Researcher: A lysine on a helix of our target, bacterial methylmalonyl-CoA epimerase, sits among both acidic and hydrophobic side chains of the starting nanobody.

The target is: MVKKVDHIAIAVKDIEQATTFYKQLGLDVSAVEEVPDQKVRVAFIPIGETHIELVEPMSKDSPISAFLEKRGEGLHHICLETDQIDHTVEHLQEQGVRMIDKSPRTGSRQTRIAFVHPKANAGVLTELVEHPDDKQSH

The starting binder is: DVQLVESGGGLVQPGGSLRLSCAASESIEDAFATAWYRQGPGEQRELVAVILLFLADKYADSVKGRFTISRDNAKNMVYLLMSNLRPEDTAVYYCNRDDDGPWGQGTQVTVSS

Co-folded model of the target and the binder:
């Protein structure tokens, strides 16, 4: 079952510049973290039970550099939290939904994730995430 | 329909290298997923590697560190550079765009001792 919007990721050219708007709204911005495996730098902006992720490329071969080149700055993906990612992914495939990840894989911080092809959601790249705590409870 | 034509297969000894090519009839620049698959004798077709437009590329565990997927958007070409080949890599190799449309005839790779 999908529980909430987990996060919204925004591709940016410069995290420090991009945080200005959110600070002007009175929001807290995390320290910048590097994610070398994905060749990106990220900052998090918590808002209630969800957060904004600002994502900046570390190098020209980052997938975020490709995004910026083709689309400019903007919405990269949305992420929806489910408490049963195996079931959710299997069910979507049974319904004919085009998946990028046909089975869940390991994400950051011991999460399990799966991406849905953007053609399935009006051109929006959609991520599904399951957090470890919810799996243990059910 | 986008037509994809695979080439570059052949007979190679274990430890050898090959570069497979996939020529597309239309631009592949905006394809979200461009992939190589393979199918061994009596087996199901399996993903080998995929270029994702805005995400990190993916590889099957069995080929990580040995195979590299790449593309040349100007030429509408996708490549699979295979090194340190093993008999288990023997298969017909196919490329596909977005898991869509009809599959091509593929290109045979045979790794024989």
């Amino acid at each position: 079952m999908v529980k909430k919007v987990d996060h919204i990721a925004i591709a940016v050219k410069d995290i420090e510049q991009a945080t200005t708007f959110y600070k002007q709204l009175g929001l807290d911005v995390s320290a910048v973290e590097e994610v070398p495996d994905q060749k990106v730098r990220v900052a998090f902006i918590p808002i209630g039970e969800t957060h904004i992720e600002l994502v900046e490329p570390m190098s020209k071969d980052s997938p975020i550099s490709a995004f910026l080149e083709k689309r400019g700055e903007g919405l990269h993906h949305i992420c929806l939290e489910t408490d049963q990612i195996d079931h959710t992914v299997e069910h979507l495939q049974e319904q004919g939904v085009r998946m990028i990840d046909k089975s869940p894989r390991t994400g950051s911080r011991q999460t399990r994730i799966a991406f849905v092809h953007p053609k399935a959601n009006a051109g929006v790249l959609t991520e599904l995430v399951e957090h470890p705590d919810d799996k243990q409870s059910h | 329909d986008v037509q994809l034509v695979e080439s570059g297969g052949g007979l190679v000894q274990p430890g050898g290298s090959l570069r497979l090519s996939c020529a597309a009839s239309e631009s592949i620049e905006d394809a979200f997923a461009t992939a190589w698959y393979r199918q061994g004798p009596g087996e199901q077709r399996e993903l080998v590697a995929v270029i994702l437009l805005f995400l990190a590329d993916k590889y099957a565990d069995s080929v990580k560190g040995r195979f590299t997927i790449s593309r040349d958007n100007a030429k509408n070409m996708v490549y699979l550079l295979m090194s340190n080949l093993r008999p288990e890599d023997t298969a017909v190799y196919y490329c596909n765009r977005d898991d869509d449309g009809p599959w091509g005839q593929g290109t045979q790779v045979t790794v024989s001792s």

Modeller: That is target Lys70, paired with binder Glu29 and Asp30. Numbering is sequential along each chain, not an antibody scheme. All structures and outcomes here are predictions, with no measured affinity behind them. Each trial changes the reference, the best binder so far.

Researcher: What happens with F32V in CDR1 and L55G in CDR2?

Modeller: The pair comes out behind in the prediction. Binder Phe32 rests against target Ile100, His117, Pro118 and Leu125, and binder Leu55 against target Phe115 and Leu125. The variant cannot be placed reliably, but smaller residues probably cover this largely hydrophobic surface less well.

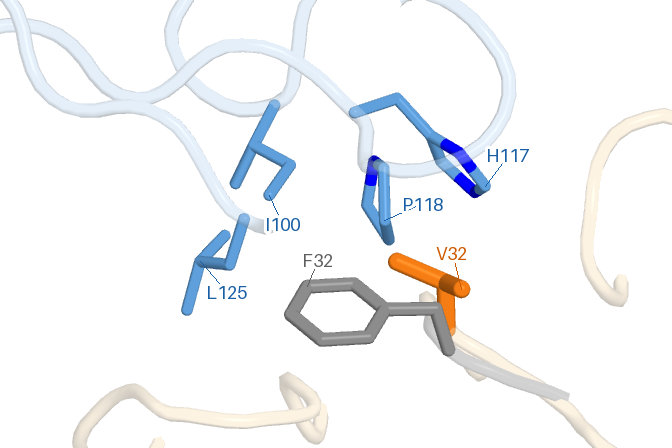
F32V overlaid on the earlier pose, with the old side chain gray, the new orange, and target Ile100, His117, Pro118 and Leu125 blue. In every panel, a dashed line is a polar contact in that particular model; the description keeps to bonds found in a majority of the models.

Researcher: And A33F, A56I, K58R and D99G, across all three CDRs?

Modeller: They fall far behind. In the reference, Ala33 has no steady contact, Ala56 grazes target Pro63, and Lys58 and Asp99 form salt bridges with target Asp101 and Lys102, respectively. The new pose is uncertain, and no single change can be blamed.

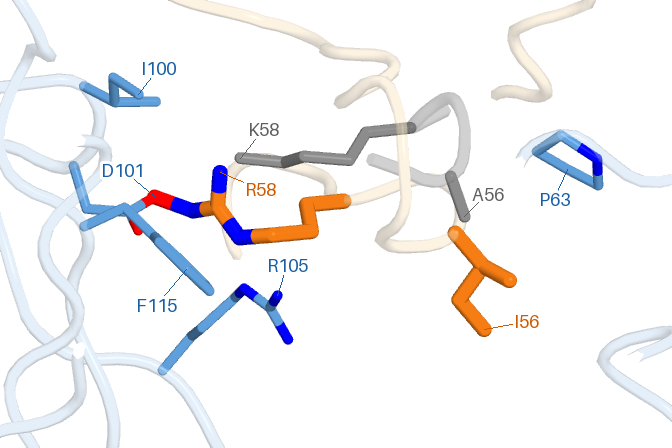
K58R and A56I with target Pro63, Asp101 and Arg105.

Researcher: How about T34M in CDR1 with K58R in CDR2?

Modeller: This comes out ahead and becomes the reference. Binder residue 34 has no steady target contact before or after. Arg58 keeps the bridge to target Asp101 and also lies against target Arg105, as flat arginine groups can despite their like charge. That plausibly helps, though neither change is tested alone.

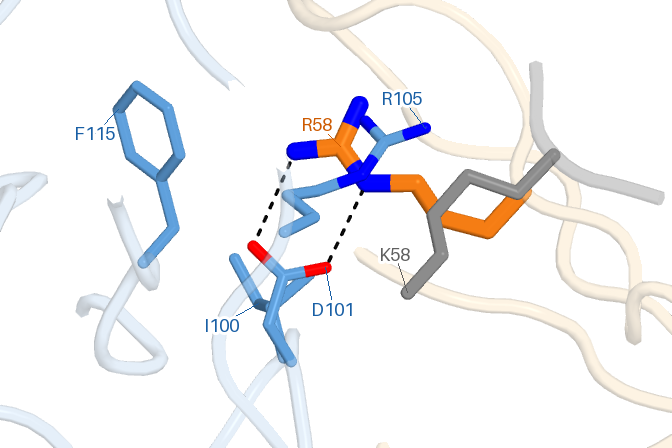
K58R with target Asp101 and Arg105.

Researcher: What of F32V, L55F, R58F and D99A?

Modeller: The prediction puts them far behind, without a dependable pose. Binder residues 58 and 99 lose the charges that pair with target Asp101 and Lys102, while both hydrophobic side chains beside target Leu125 change size. Any of these could contribute.

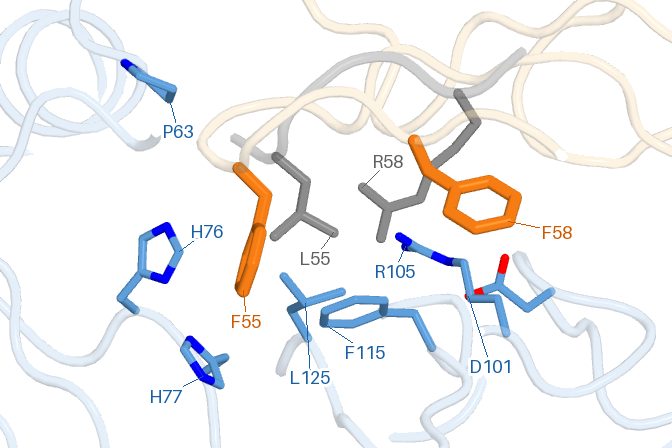
L55F and R58F with target Asp101, Arg105, Phe115 and Leu125.

Researcher: And L52N in CDR2 with D99N in CDR3?

Modeller: That variant comes out behind. Asn99 gives up the bridge to target Lys102 but packs against it, and hydrogen-bonds to the backbone of target Met99 and Ile100. Polar Asn52 only brushes target Ile100, where leucine packed, and binder Phe32 loses target Ile100 and Leu125. Thinner hydrophobic cover may outweigh the new bonds.

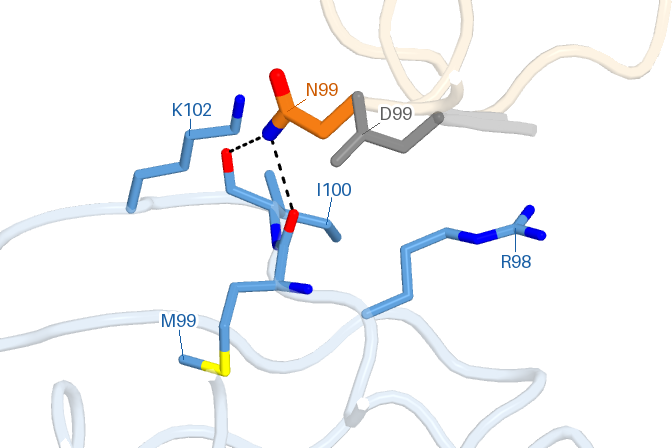
D99N with target Arg98, Met99, Ile100 and Lys102.

Researcher: How do E29R, L53P, R58S and D98W fare?

Modeller: They land far behind. In the reference, Glu29 and Leu53 engage target Lys70, Arg58 pairs with target Asp101, and Asp98 bonds to target Arg98, His117 and Lys119. No reliable pose emerges, but losing three salt bridges and bringing a positive charge toward target Lys70 are likely costs.

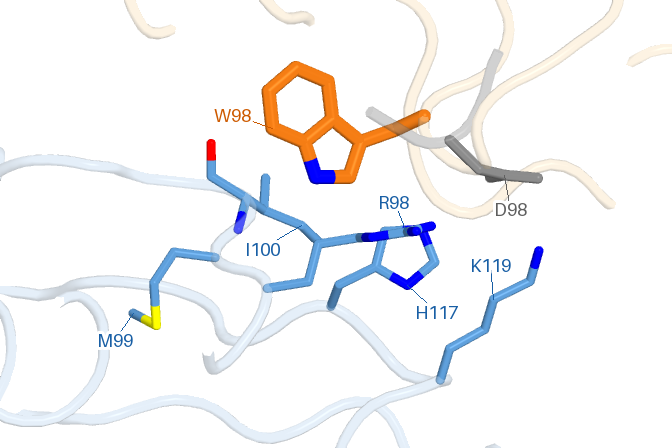
D98W with target Arg98, His117 and Lys119.

Researcher: Suppose L52N and D99N come with A33L and D100G?

Modeller: The design comes out ahead, and all four changes carry forward. The asparagines behave as before. Leu33 reaches target Ile100, which alanine did not, and binder Leu55 joins it, while Gly100 gives up a salt bridge to target Arg98. Since the asparagines alone fall behind, A33L and D100G between them make the difference, perhaps by restoring cover on target Ile100.

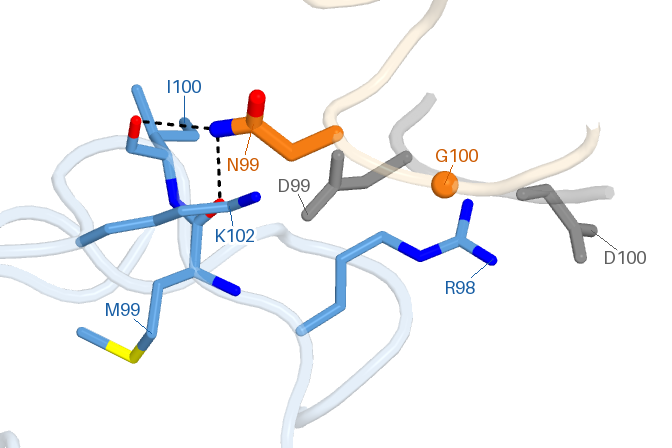
D99N and D100G with target Arg98, Met99, Ile100 and Lys102.

Researcher: What about R58Y and D98H?

Modeller: Together they come out far behind in the prediction. Tyrosine cannot replace the salt bridge from binder Arg58 to target Asp101, and histidine may not reproduce the hydrogen bond from binder Asp98 to target His117. This is inference from the old contacts, since the variant's placement is doubtful.

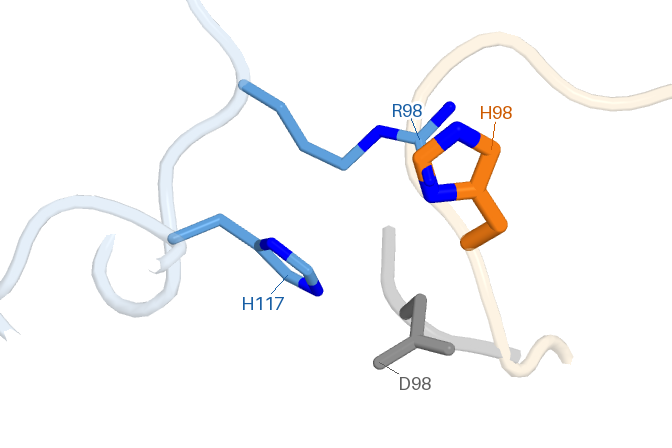
D98H overlaid on the earlier pose, with target Arg98 and His117.

Researcher: And A56P in CDR2 with N99G in CDR3?

Modeller: That pair ends up far behind. Pro56 rests on target Pro63, which alanine only grazed. Gly99 makes a backbone hydrogen bond to target Lys102, but loses the asparagine's packing there and its bonds to the backbone of target Met99 and Ile100. Those losses may be responsible, although proline and glycine can also alter a loop's shape and flexibility.

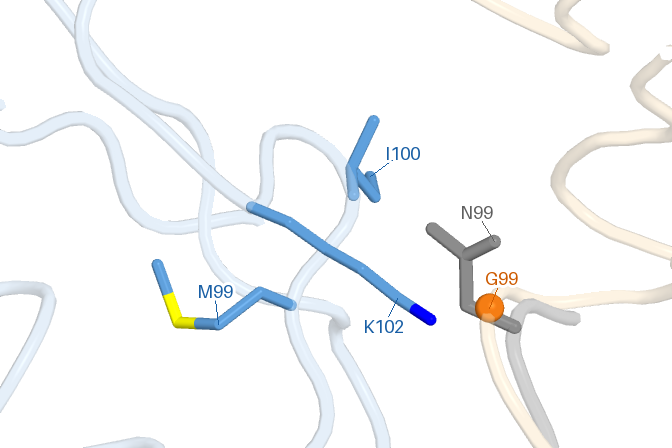
N99G with target Met99, Ile100 and Lys102.

Researcher: Where do D30F, L33R, N52D and R58K leave the design?

Modeller: Far behind the reference, with no trustworthy pose. Binder Asp30 supplied a bridge to target Lys70, which phenylalanine cannot make. Binder positions 33 and 52 both become charged beside the hydrophobic target Ile100, probably a poor match. Lys58 keeps a positive charge but lacks arginine's flat end.

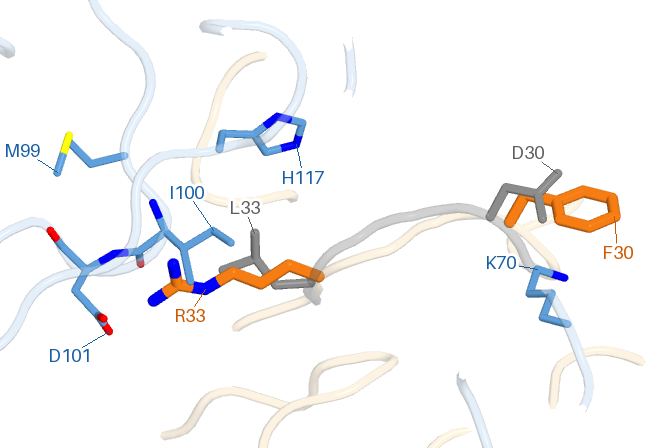
D30F and L33R overlaid on the earlier pose, with target Lys70, Ile100 and His117.

Researcher: What happens with F32W and L55I?

Modeller: They come out ahead, giving a new reference. Trp32 keeps target His117 and Pro118 and regains target Leu125, which Phe32 no longer reached. Ile55 holds target Ile100 and Phe115 but lets go of Leu125. Backbone hydrogen bonds also appear from binder Glu29 to target Lys70, and from binder Ala56 and Asp57 to target Arg105. The larger ring and the differently branched chain may share the surface better, though their effects cannot be separated.

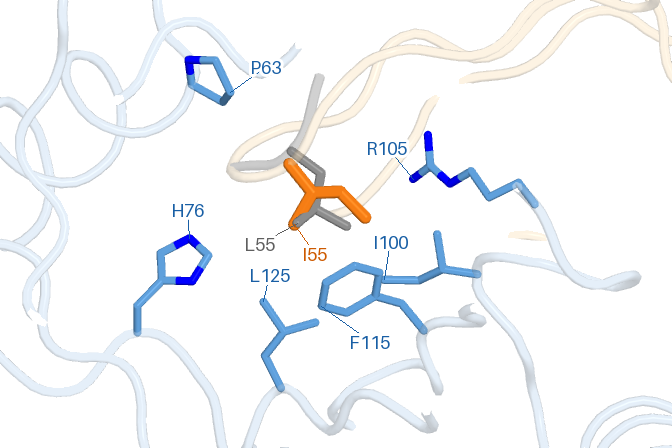
L55I with target Ile100, Arg105, Phe115 and Leu125.

Researcher: How about N52M and I55S, both in CDR2?

Modeller: The prediction places this far behind. Met52 only skims target Ile100, much as asparagine does. Small, polar Ser55 loses the packing on target Ile100 and Phe115, which seems the likelier cost. Contacts shift elsewhere too: binder Trp32 picks up target Phe67 and Arg71, while binder Phe54 loses target Ala66 and Phe67.

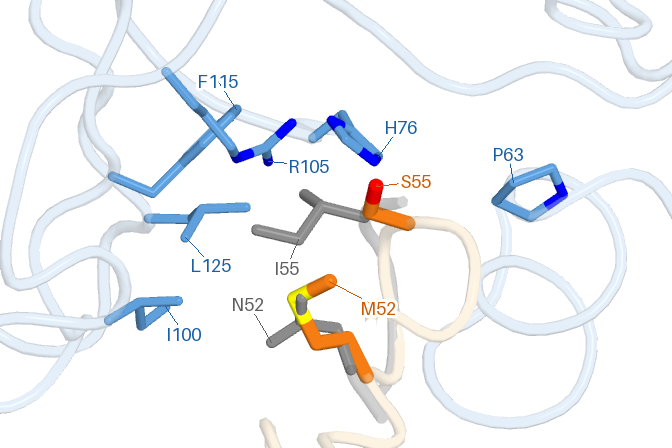
I55S and N52M with target Pro63, Ile100, Arg105 and Phe115.

Researcher: And E29D, W32L, L33F and F54L?

Modeller: These come out far behind, and the pose is unresolved. In the reference, Phe54 lies along the target helix at Ala66, Phe67, Lys70 and Arg71. Leucine there and at binder position 32 offers less surface than the rings did. The acid facing target Lys70 also shortens, and the side chain on target Ile100 grows. Keeping charge and hydrophobicity is apparently not enough when shapes change.

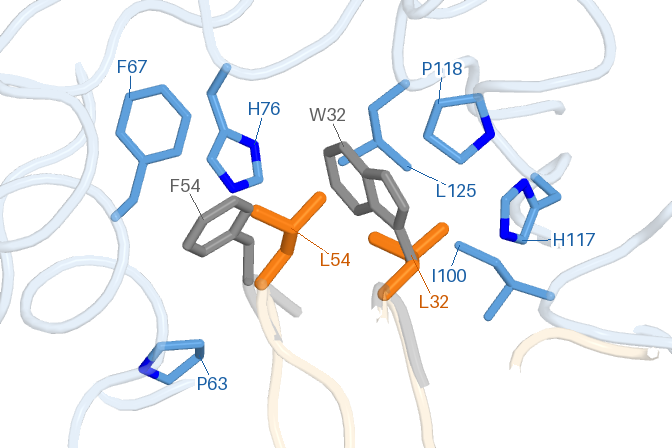
F54L and W32L overlaid on the earlier pose, with target Phe67, His117, Pro118 and Leu125.

Researcher: What of E29W, L53Y, I55V and R58T?

Modeller: That set also falls far behind. By now binder Arg58 bonds to target Ser103 and the backbone of Pro104 as well as Asp101, a network threonine is probably too short to keep. Trp29 cannot form the salt bridge to target Lys70, Val55 offers less bulk to target Phe115, and Tyr53 enlarges a residue at the helix's edge. Without a credible pose, the cause stays open.

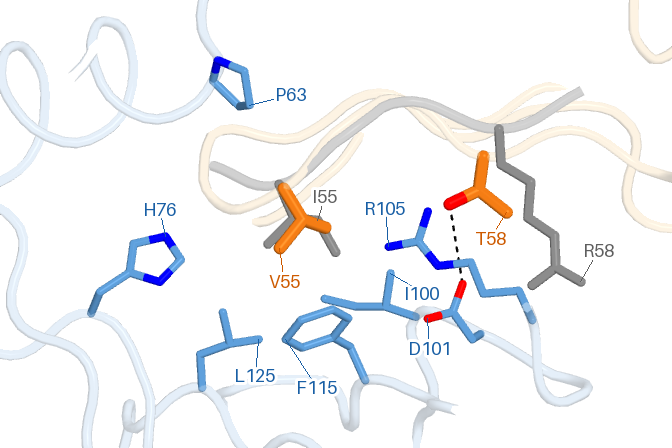
I55V and R58T with target Ile100, Asp101, Arg105 and Phe115.

Researcher: And the neighbouring changes L53F and F54W?

Modeller: They come out far behind in the prediction. Leu53 only grazed target Pro63 and Ala66, whereas Phe53 makes a main-chain hydrogen bond with target Phe67. Trp54 keeps target Phe67, Arg71 and the backbone bond to His76, but exchanges packing on Ala66 and Lys70 for His76 and Leu125. Meanwhile binder Trp32 loses target Leu125, and binder Ala56 and Asp57 lose their bonds to target Arg105. The bulkier pair may push CDR2 out of its fit.

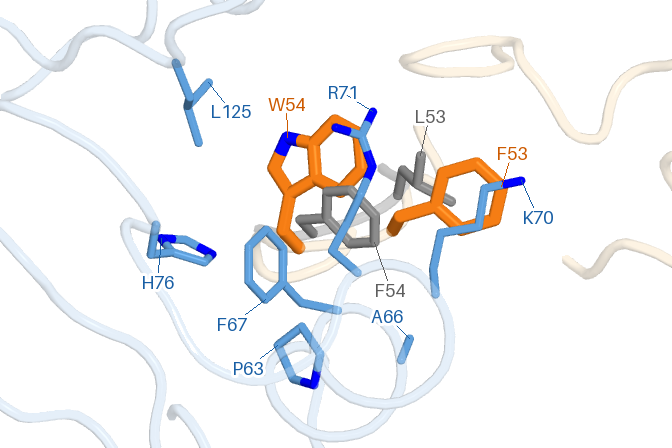
F54W and L53F with target Ala66, Phe67, Lys70, Arg71, His76 and Leu125.

Researcher: Which design is best overall?

Modeller: The one carrying F32W, A33L, T34M, L52N, L55I, K58R, D99N and D100G. It comes out far ahead of the start, with a confidently predicted interface.

Its sequence is: DVQLVESGGGLVQPGGSLRLSCAASESIEDAWLMAWYRQGPGEQRELVAVINLFIADRYADSVKGRFTISRDNAKNMVYLLMSNLRPEDTAVYYCNRDNGGPWGQGTQVTVSS

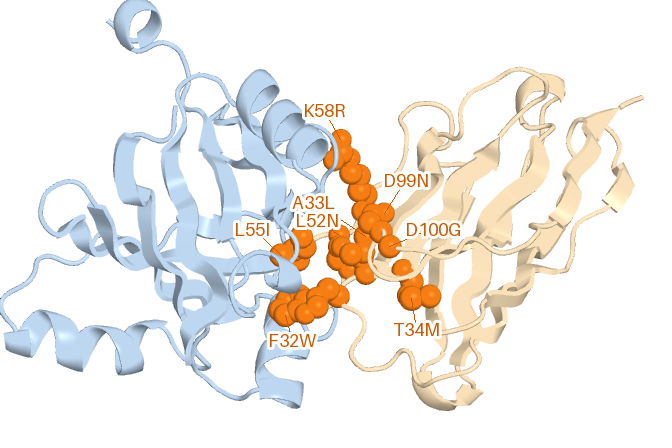
The final complex, with the target pale blue, the binder pale orange and the side chains that differ from the start as orange spheres.

Researcher: So what does this target want from a binder?

Modeller: The predictions favor a closely fitted hydrophobic centre. Binder Trp32 covers target His117, Pro118 and Leu125, and binder Phe54 lies on the helix. The aliphatic binder residues Leu33 and Ile55 share target Ile100, with Ile55 also reaching target Phe115.

Around that centre, they favor matched polar groups: acids at binder positions 29 and 30 for target Lys70, arginine at 58 for target Asp101 and its loop, aspartate at 98 for target His117, and asparagine at 99 for the backbone of target Met99 and Ile100.

They disfavor designs that shrink binder residues 32 or 55, remove the positive charge at 58, strip the polar side chain from 99, or enlarge 53 and 54 together. Because the changes come in groups, each single-position preference remains an inference.